# Fitting a minibinder to a single-stranded DNA-binding protein

Let's begin with a tyrosine. It sits on a β-strand of our target, a single-stranded DNA-binding protein from Gemmatimonadota, in a site that also offers aliphatic side chains, charges of both signs and a proline-bearing loop. Every structure and outcome here is computed, and none is measured.

The target: MSRSVNKIILVGHAGRDPEVRETQSGSKVASLSLATNHRVGTGDDAEERTEWHRLTLWNRLALFAEEYVRKGDRVYVEGRLEYDAYERDGVTIPTAEVHVRELVLLSPPKAQESEVAA

Our starting binder, 70 residues long: SALEDFLRRAERIFRKYFKKERARFIMRALRVIAERGSEEDARDIARDMFEFYGKAGNERMLREGEELFR

Predicted structure:
């Protein structure tokens, strides 16, 4: 039983086709970027803001994304938010990413559009 | 409630035209969106899905989806 909760839920659009690779242990991993929009401010000062999220998918989810998810698709994700950092030119750069546990495609996959046509 | 009635009716349509597992995943997502986001967003996403698949060749699904949003 977990003594804490770490769950992130996002609905947005894929920013690019997924990048898929295989680890040395044979696991499949995919990287995907997801855009979400929200409004900031009120009245005449309101503006739309886009946040970009880095998603990491493993194994079956990575294969699903590779086959079905393309730039512009609307997707729902649930996952865990993970913070990390890397060093570049002596500077520590913090990072955040979502480790995806569930992904649901909410738009027709382009690869299957011909399967539905009459 | 009005939301629960909508979700139940949408689920019936998805179960009729999609495989059981896909319908289950879609409905899980819609329920979370409605509860944690907004009911309007959940309805709009469902409408978009009915329209996309209806235009892709399932006219009955399109018609049933449009009736849900009257």
């Amino acid at each position: 039983m977990s003594r804490s909760v770490n769950k992130i839920i996002l609905v947005g659009h894929a920013g690019r086709d997924p990048e898929v690779r295989e680890t040395q242990s044979g696991s499949k991993v995919a990287s995907l970027s997801l855009a979400t929009n929200h409004r900031v401010g009120t009245g005449d000062d309101a503006e739309e803001r886009t946040e970009w999220h880095r998603l990491t998918l493993w194994n079956r989810l990575a294969l699903f994304a590779e086959e079905y998810v393309r730039k512009g698709d609307r997707v729902y994700v649930e996952g865990r938010l993970e913070y990390d950092a890397y060093e570049r030119d002596g500077v520590t750069i913090p990072t955040a990413e979502v480790h995806v546990r569930e992904l649901v495609l909410l738009s027709p996959p382009k690869a299957q559009e011909s399967e539905v046509a009459a | 409630s009005a939301l629960e009635d909508f979700l139940r009716r949408a689920e019936r349509i998805f179960r009729k035209y999609f495989k059981k597992e896909r319908a289950r995943f879609i409905m899980r997502a819609l329920r979370v969106i409605a509860e944690r986001g907004s009911e309007e967003d959940a309805r709009d996403i469902a409408r978009d899905m009915f329209e996309f698949y209806g235009k892709a060749g399932n006219e009955r699904m399109l018609r049933e989806g449009e009736e849900l949003f009257r």

That tyrosine is target Y76. The binder's second helix lies against it and against the target's strand residues I9, V11, E78 and V104. The third helix meets target R74 and the loop from L106 to P108. Each variant changes the binder and is compared with the current lead, initially this starting design.

## 1. F25E and R36V

Both changes are on helix 2, where F25 rests on target V104 and R36 has no lasting partner. It seems from the prediction that this variant binds far more strongly, so we carry both forward. E25 still meets V104, V36 reaches target I9, and binder Y53 gains a hydrogen bond to the target's S107 backbone. Valine plausibly suits the nonpolar I9 better than arginine does, though we cannot divide the credit.

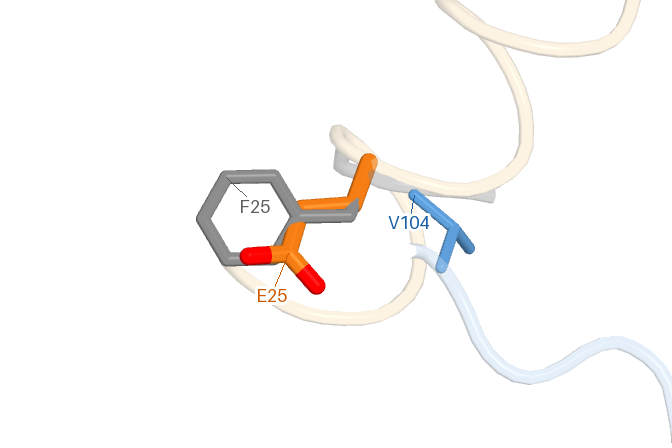
F25E beside target V104, with the old side chain gray, the new one orange and target residues blue. Each close-up shows one of several predicted models, with close polar atoms joined by dashes; some don't hold up in repeat predictions, and the text doesn't count them.

## 2. E25I, R28Y and A29V

In the current lead, E25 touches target V104, R28 forms salt bridges with target E78 and E102, and A29 sits on target Y76. Against the target, this variant is predicted to perform far worse. No reliable binding arrangement emerges, so lost charge pairing and crowding at Y76 are only guesses.

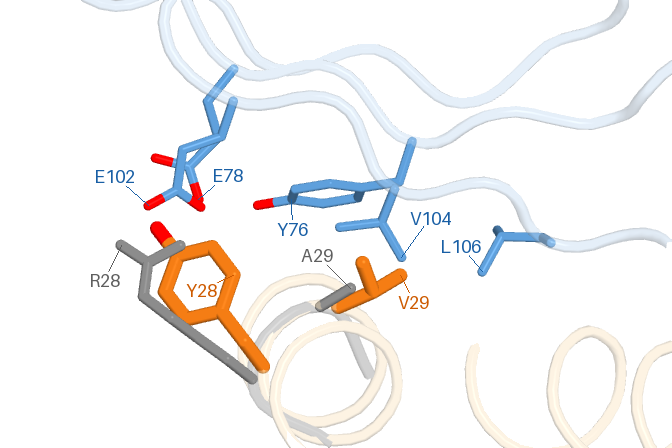
R28Y and A29V laid onto the earlier pose, near target Y76, E78 and E102.

## 3. A29W

Now only the alanine facing target Y76 changes. Introducing A29W is expected to lower binding sharply. The binder again cannot be placed with confidence. Alanine probably lets the helix approach the tyrosine closely, leaving no room for a bulky indole.

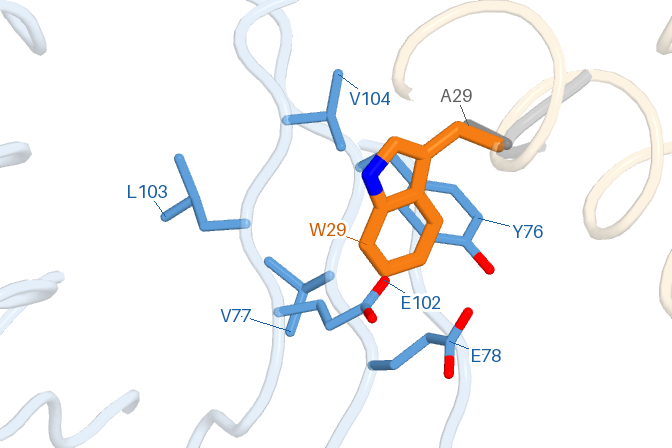
A29W laid onto the earlier pose, with target Y76, E78 and V104.

## 4. I45E, M49R and Y53F

Over on helix 3, I45 grazes target V11, R74 and L106, and M49 lies against L106. Binder Y53 contacts target S107 and P108, hydrogen-bonding to the S107 backbone. Given these changes, predicted binding drops.

E45 pairs with target R74, but binder D48 loses its own bridge to it. R49 bonds to the target's L106 backbone while bringing positive charge close to R74, and F53 keeps the loop packing without the hydrogen bond. Repulsion and the lost bonds may outweigh the gains.

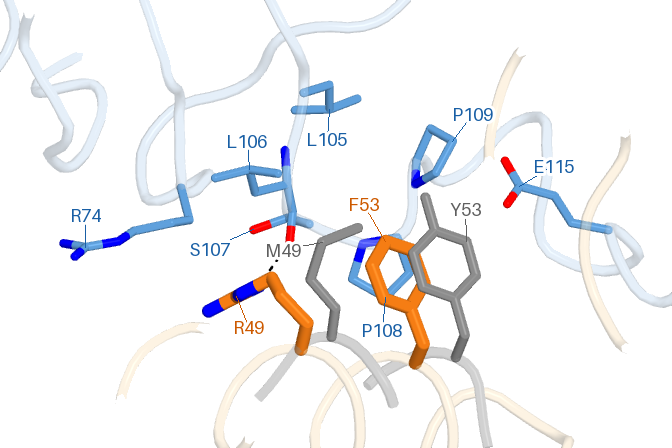
Y53F and M49R among target R74, L106, S107 and P108.

## 5. I26L and I33Y

On helix 2, I26 only brushes target V104, while I33 nestles against target V11 and Y76. This variant seems, in the model, to bind far less strongly than the current lead. L26 remains marginal, but Y33 now touches target R74, and the binder sits differently. Perhaps the ring cannot fit where isoleucine does.

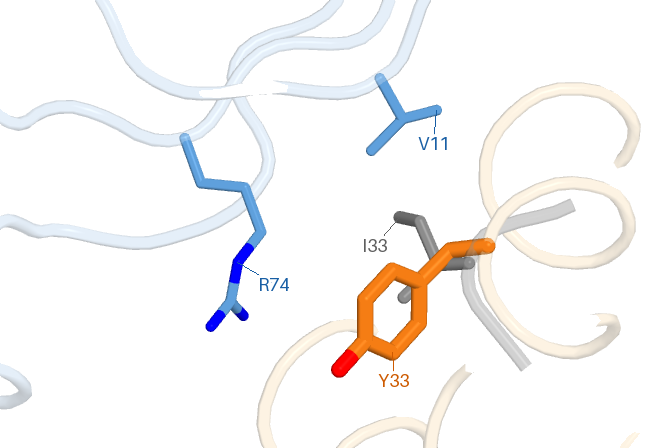
I33Y near target V11 and R74, with the old binder laid onto the new pose.

## 6. R22M, I33V and Y53L

R22, on helix 2, hydrogen-bonds to the target's L105 backbone, I33 covers target V11 and Y76, and Y53 holds target S107 and P108. The variant's computed performance is far worse. M22 loses steady contact, V33 keeps only Y76, and L53 hardly reaches P108. The binder shifts, and its R28 parts from target E78. Loosening several anchors together is the likely trouble.

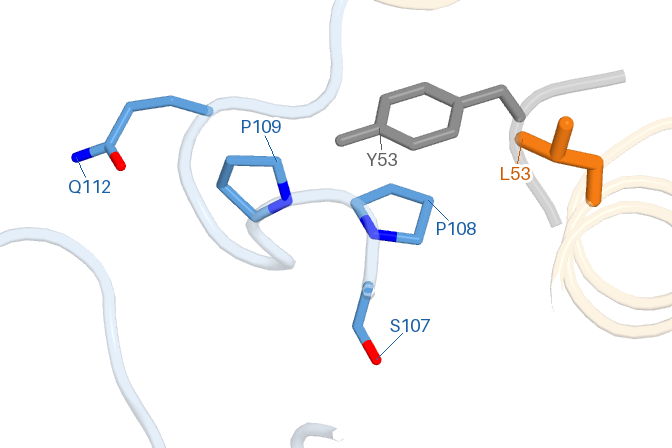
Y53L beside target S107, P108 and P109.

## 7. R28H

Here we replace just the arginine that bridges target E78 and E102. Introducing R28H is predicted to raise binding greatly, and this becomes the current lead. H28 hydrogen-bonds to E78. Elsewhere, binder I45 settles on target V11 and binder F52 on target R74, while Y53 loses its backbone bond. A compact side chain may let the helices seat better, but the contacts alone do not explain so large a gain.

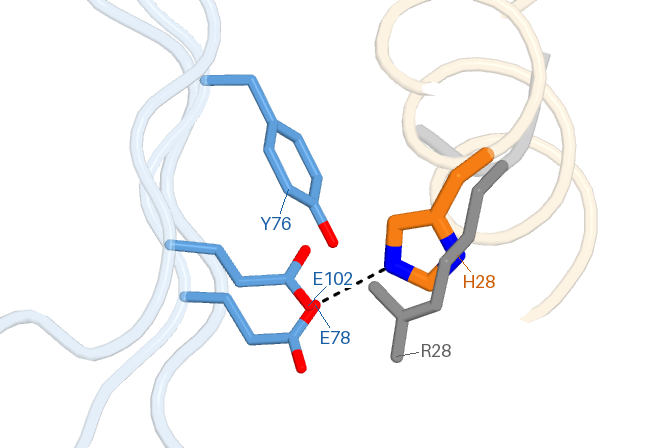
R28H with target Y76, E78 and E102.

## 8. R22M, E25H and V32F

R22 bonds to the target's L105 backbone and touches its E115, E25 meets target V104, and V32, further along helix 2, contacts target I9 and Y76. With these changes, modelled binding falls steeply. We have no trustworthy pose to inspect. Losing arginine's hydrogen bond could matter, as could forcing a ring into valine's space.

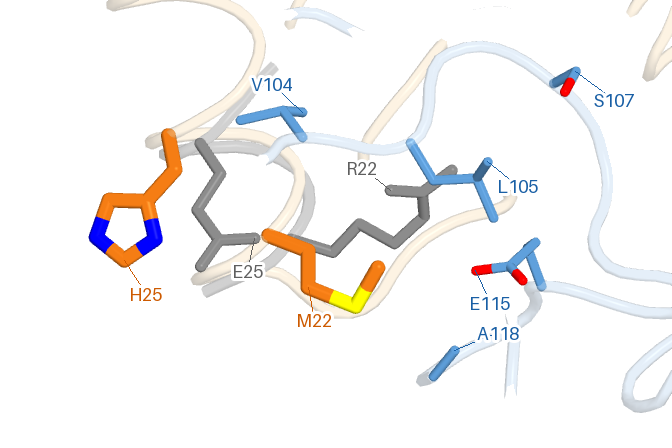
R22M and E25H laid onto the earlier pose, near target V104, L105 and E115.

## 9. R22A, V36L and F52Y

R22 holds the target's L105 backbone, V36 touches target I9, and F52, on helix 3, lies against target R74, S107 and P108. The prediction suggests this variant binds much more weakly. In a shifted pose, A22 has no steady partner, L36 only skims I9, and Y52 keeps the loop but leaves R74. Any of these losses might contribute.

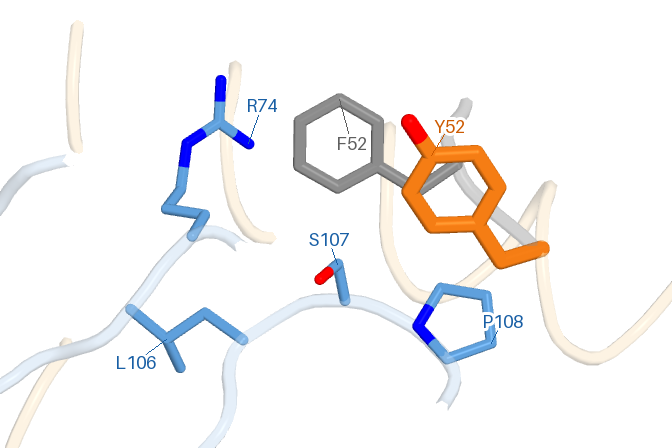
F52Y beside target R74, S107 and P108.

## 10. A56G

A56, on helix 3, sets its methyl group against target P108. The glycine variant is predicted to perform worse than the current lead. That contact disappears, and binder I45 and F52 leave target V11 and R74, although other contacts form. Glycine offers nothing to pack with and may also loosen the helix.

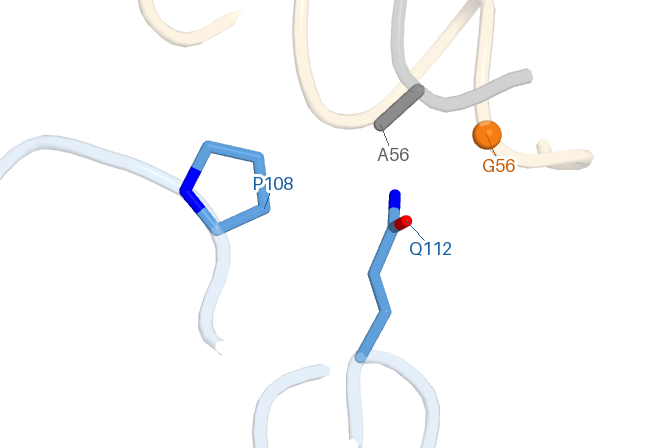
A56G near target P108 and Q112.

## 11. Y53S and A56K

Both original residues lean on target P108. Introducing this pair should lower binding, according to the model. K56 still meets the proline, but S53 has no lasting contact, and the binder shifts. Serine is probably too short to stand in for the ring, though lysine may share the blame.

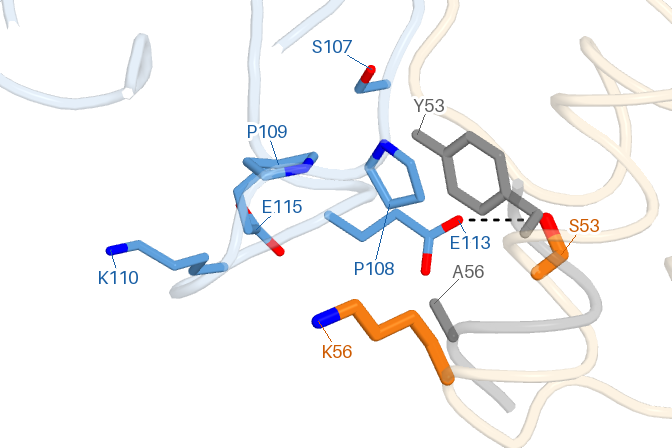
A56K and Y53S along the target loop, including S107, P108 and E113.

## 12. Y17K, H28Y and Y53L

Y17, on helix 1, makes no steady contact, H28 bonds to target E78, and Y53 rests on target P108. Predicted binding, given these changes, drops a long way. K17 just brushes target V116, Y28 keeps the E78 bond and adds packing against target Y76, and L53 disengages as the binder moves. Extra contact on the strands apparently cannot offset a looser hold on the loop.

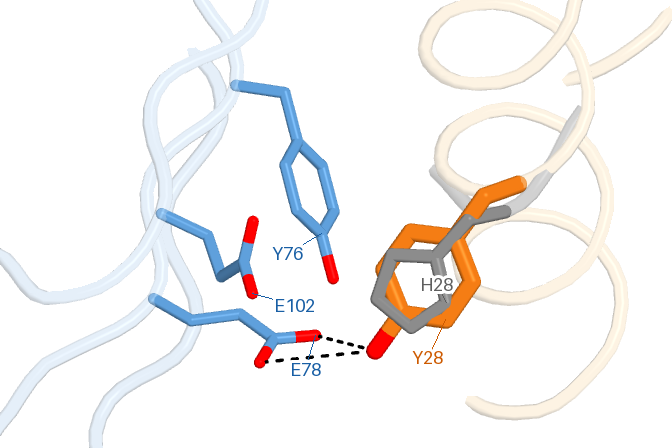
H28Y with target Y76, E78 and E102.

## 13. E25Q, V32S and A56I

E25 touches target V104, V32 touches target I9 and Y76, and A56 touches target P108. It seems from the computation that this variant binds less strongly. The pose shifts, with Q25 staying on V104 and I56 leaving the proline. S32 hydrogen-bonds to Y76 but gives up I9, so new polar bonding may be poor payment for lost packing.

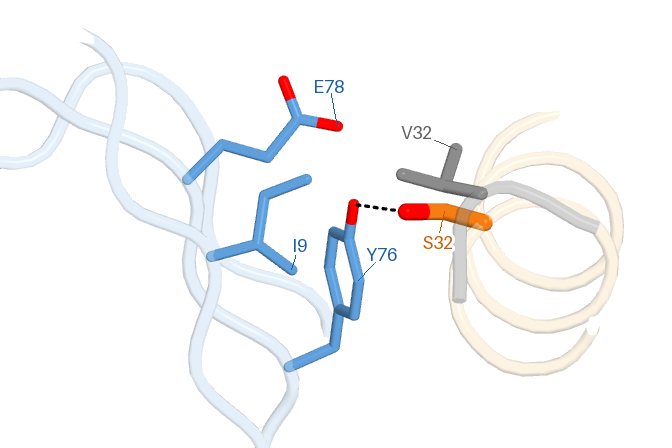
V32S beside target I9, Y76 and E78.

## 14. Y53T

This time the tyrosine on target P108 changes alone. Against the target, the variant is expected to fare far worse. T53 finds no steady partner, the binder shifts, and its packing at target I9, V11 and R74 suffers too. Aromatic rings stack well on proline, and this one likely steadies the whole interface.

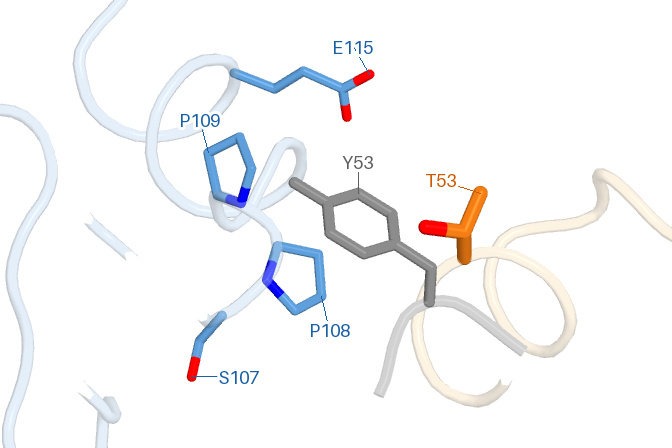
Y53T near target S107, P108 and P109.

## 15. A56L

We return to the alanine against target P108. Introducing A56L lowers predicted binding. L56 keeps P108 and adds target E113, yet binder I45 and F52 lose target V11 and R74. The larger side chain may nudge helix 3 out of its seat.

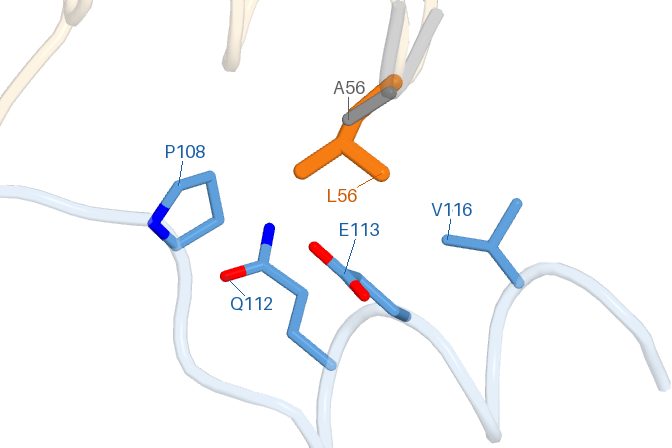
A56L near target P108 and E113, with the old binder laid onto the new pose.

## 16. V32A

V32 spans target I9 and Y76. With alanine there, computed binding declines. A32 reaches only Y76, and although binder A29 picks up target V104, the smaller side chain probably leaves this nonpolar patch less well covered.

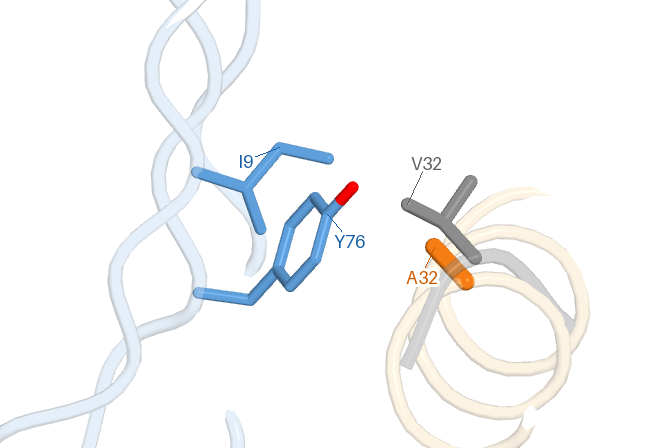
V32A with target I9 and Y76.

## 17. F18M, H28R and F52D

F18, in a binder loop, has no lasting contact, H28 bonds to target E78, and F52 lies against target R74, S107 and P108. This variant appears, by prediction, to bind more strongly, and it becomes the current lead.

M18 grazes target E113, R28 forms a salt bridge with E78, and D52 forms one with R74. Binder R22 also gains a bond to the target's S107 backbone. Aspartate beside arginine is an appealing explanation, particularly since histidine beats arginine at position 28 when changed alone, but no variant isolates it.

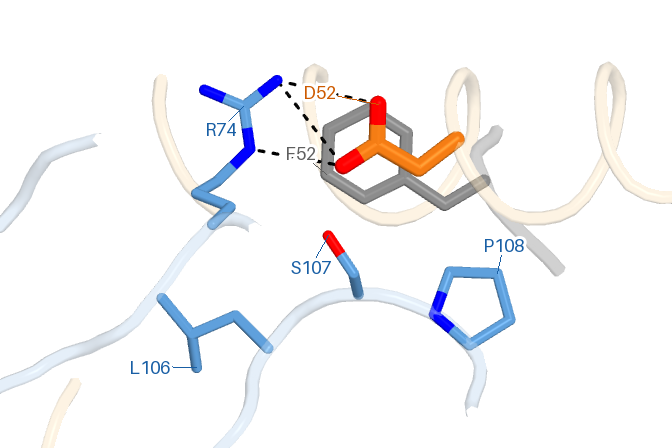
F52D beside target R74, L106, S107 and P108.

## What this target wants

Variant 17 is the best overall, with a confidently modelled interface and predicted binding far stronger than the start's. It carries F18M, E25 in place of phenylalanine, R36V and F52D, with position 28 back at arginine.

The final sequence: SALEDFLRRAERIFRKYMKKERAREIMRALRVIAEVGSEEDARDIARDMFEDYGKAGNERMLREGEELFR

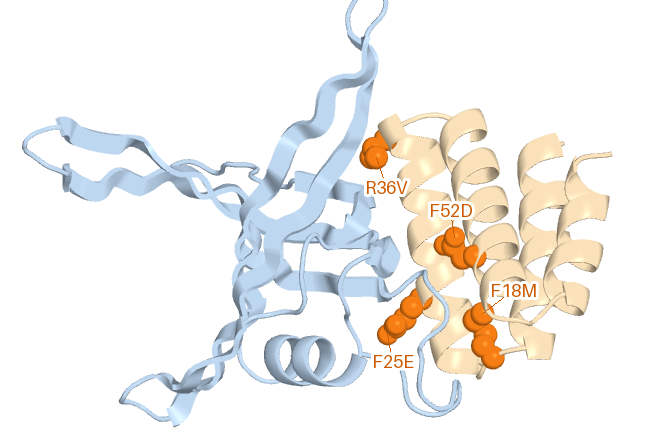
The final complex, with the target pale blue, the binder pale orange and side chains that differ from the start as orange spheres.

Over the target's strands, the predictions favor closely fitted nonpolar side chains on helix 2: A29 and V32 at target Y76, I33 across target V11 and Y76, and V36 at target I9. Size matters in both directions, so avoid tryptophan at binder position 29 and alanine at 32. On helix 3, I45 and M49 cover target V11 and L106, though these two, like I33 and V36, are varied only in combinations.

At target P108, the predictions favor tyrosine at binder position 53 and alanine at 56. Every variant that removes the ring fares worse, and both glycine and leucine fall short of that alanine.

Around this packing, they favor complementary polar groups: binder R22 donating hydrogen bonds to the target loop's backbone, histidine or arginine at 28 facing target E78, and acidic D48 and D52 facing target R74, where added positive charge is probably best avoided.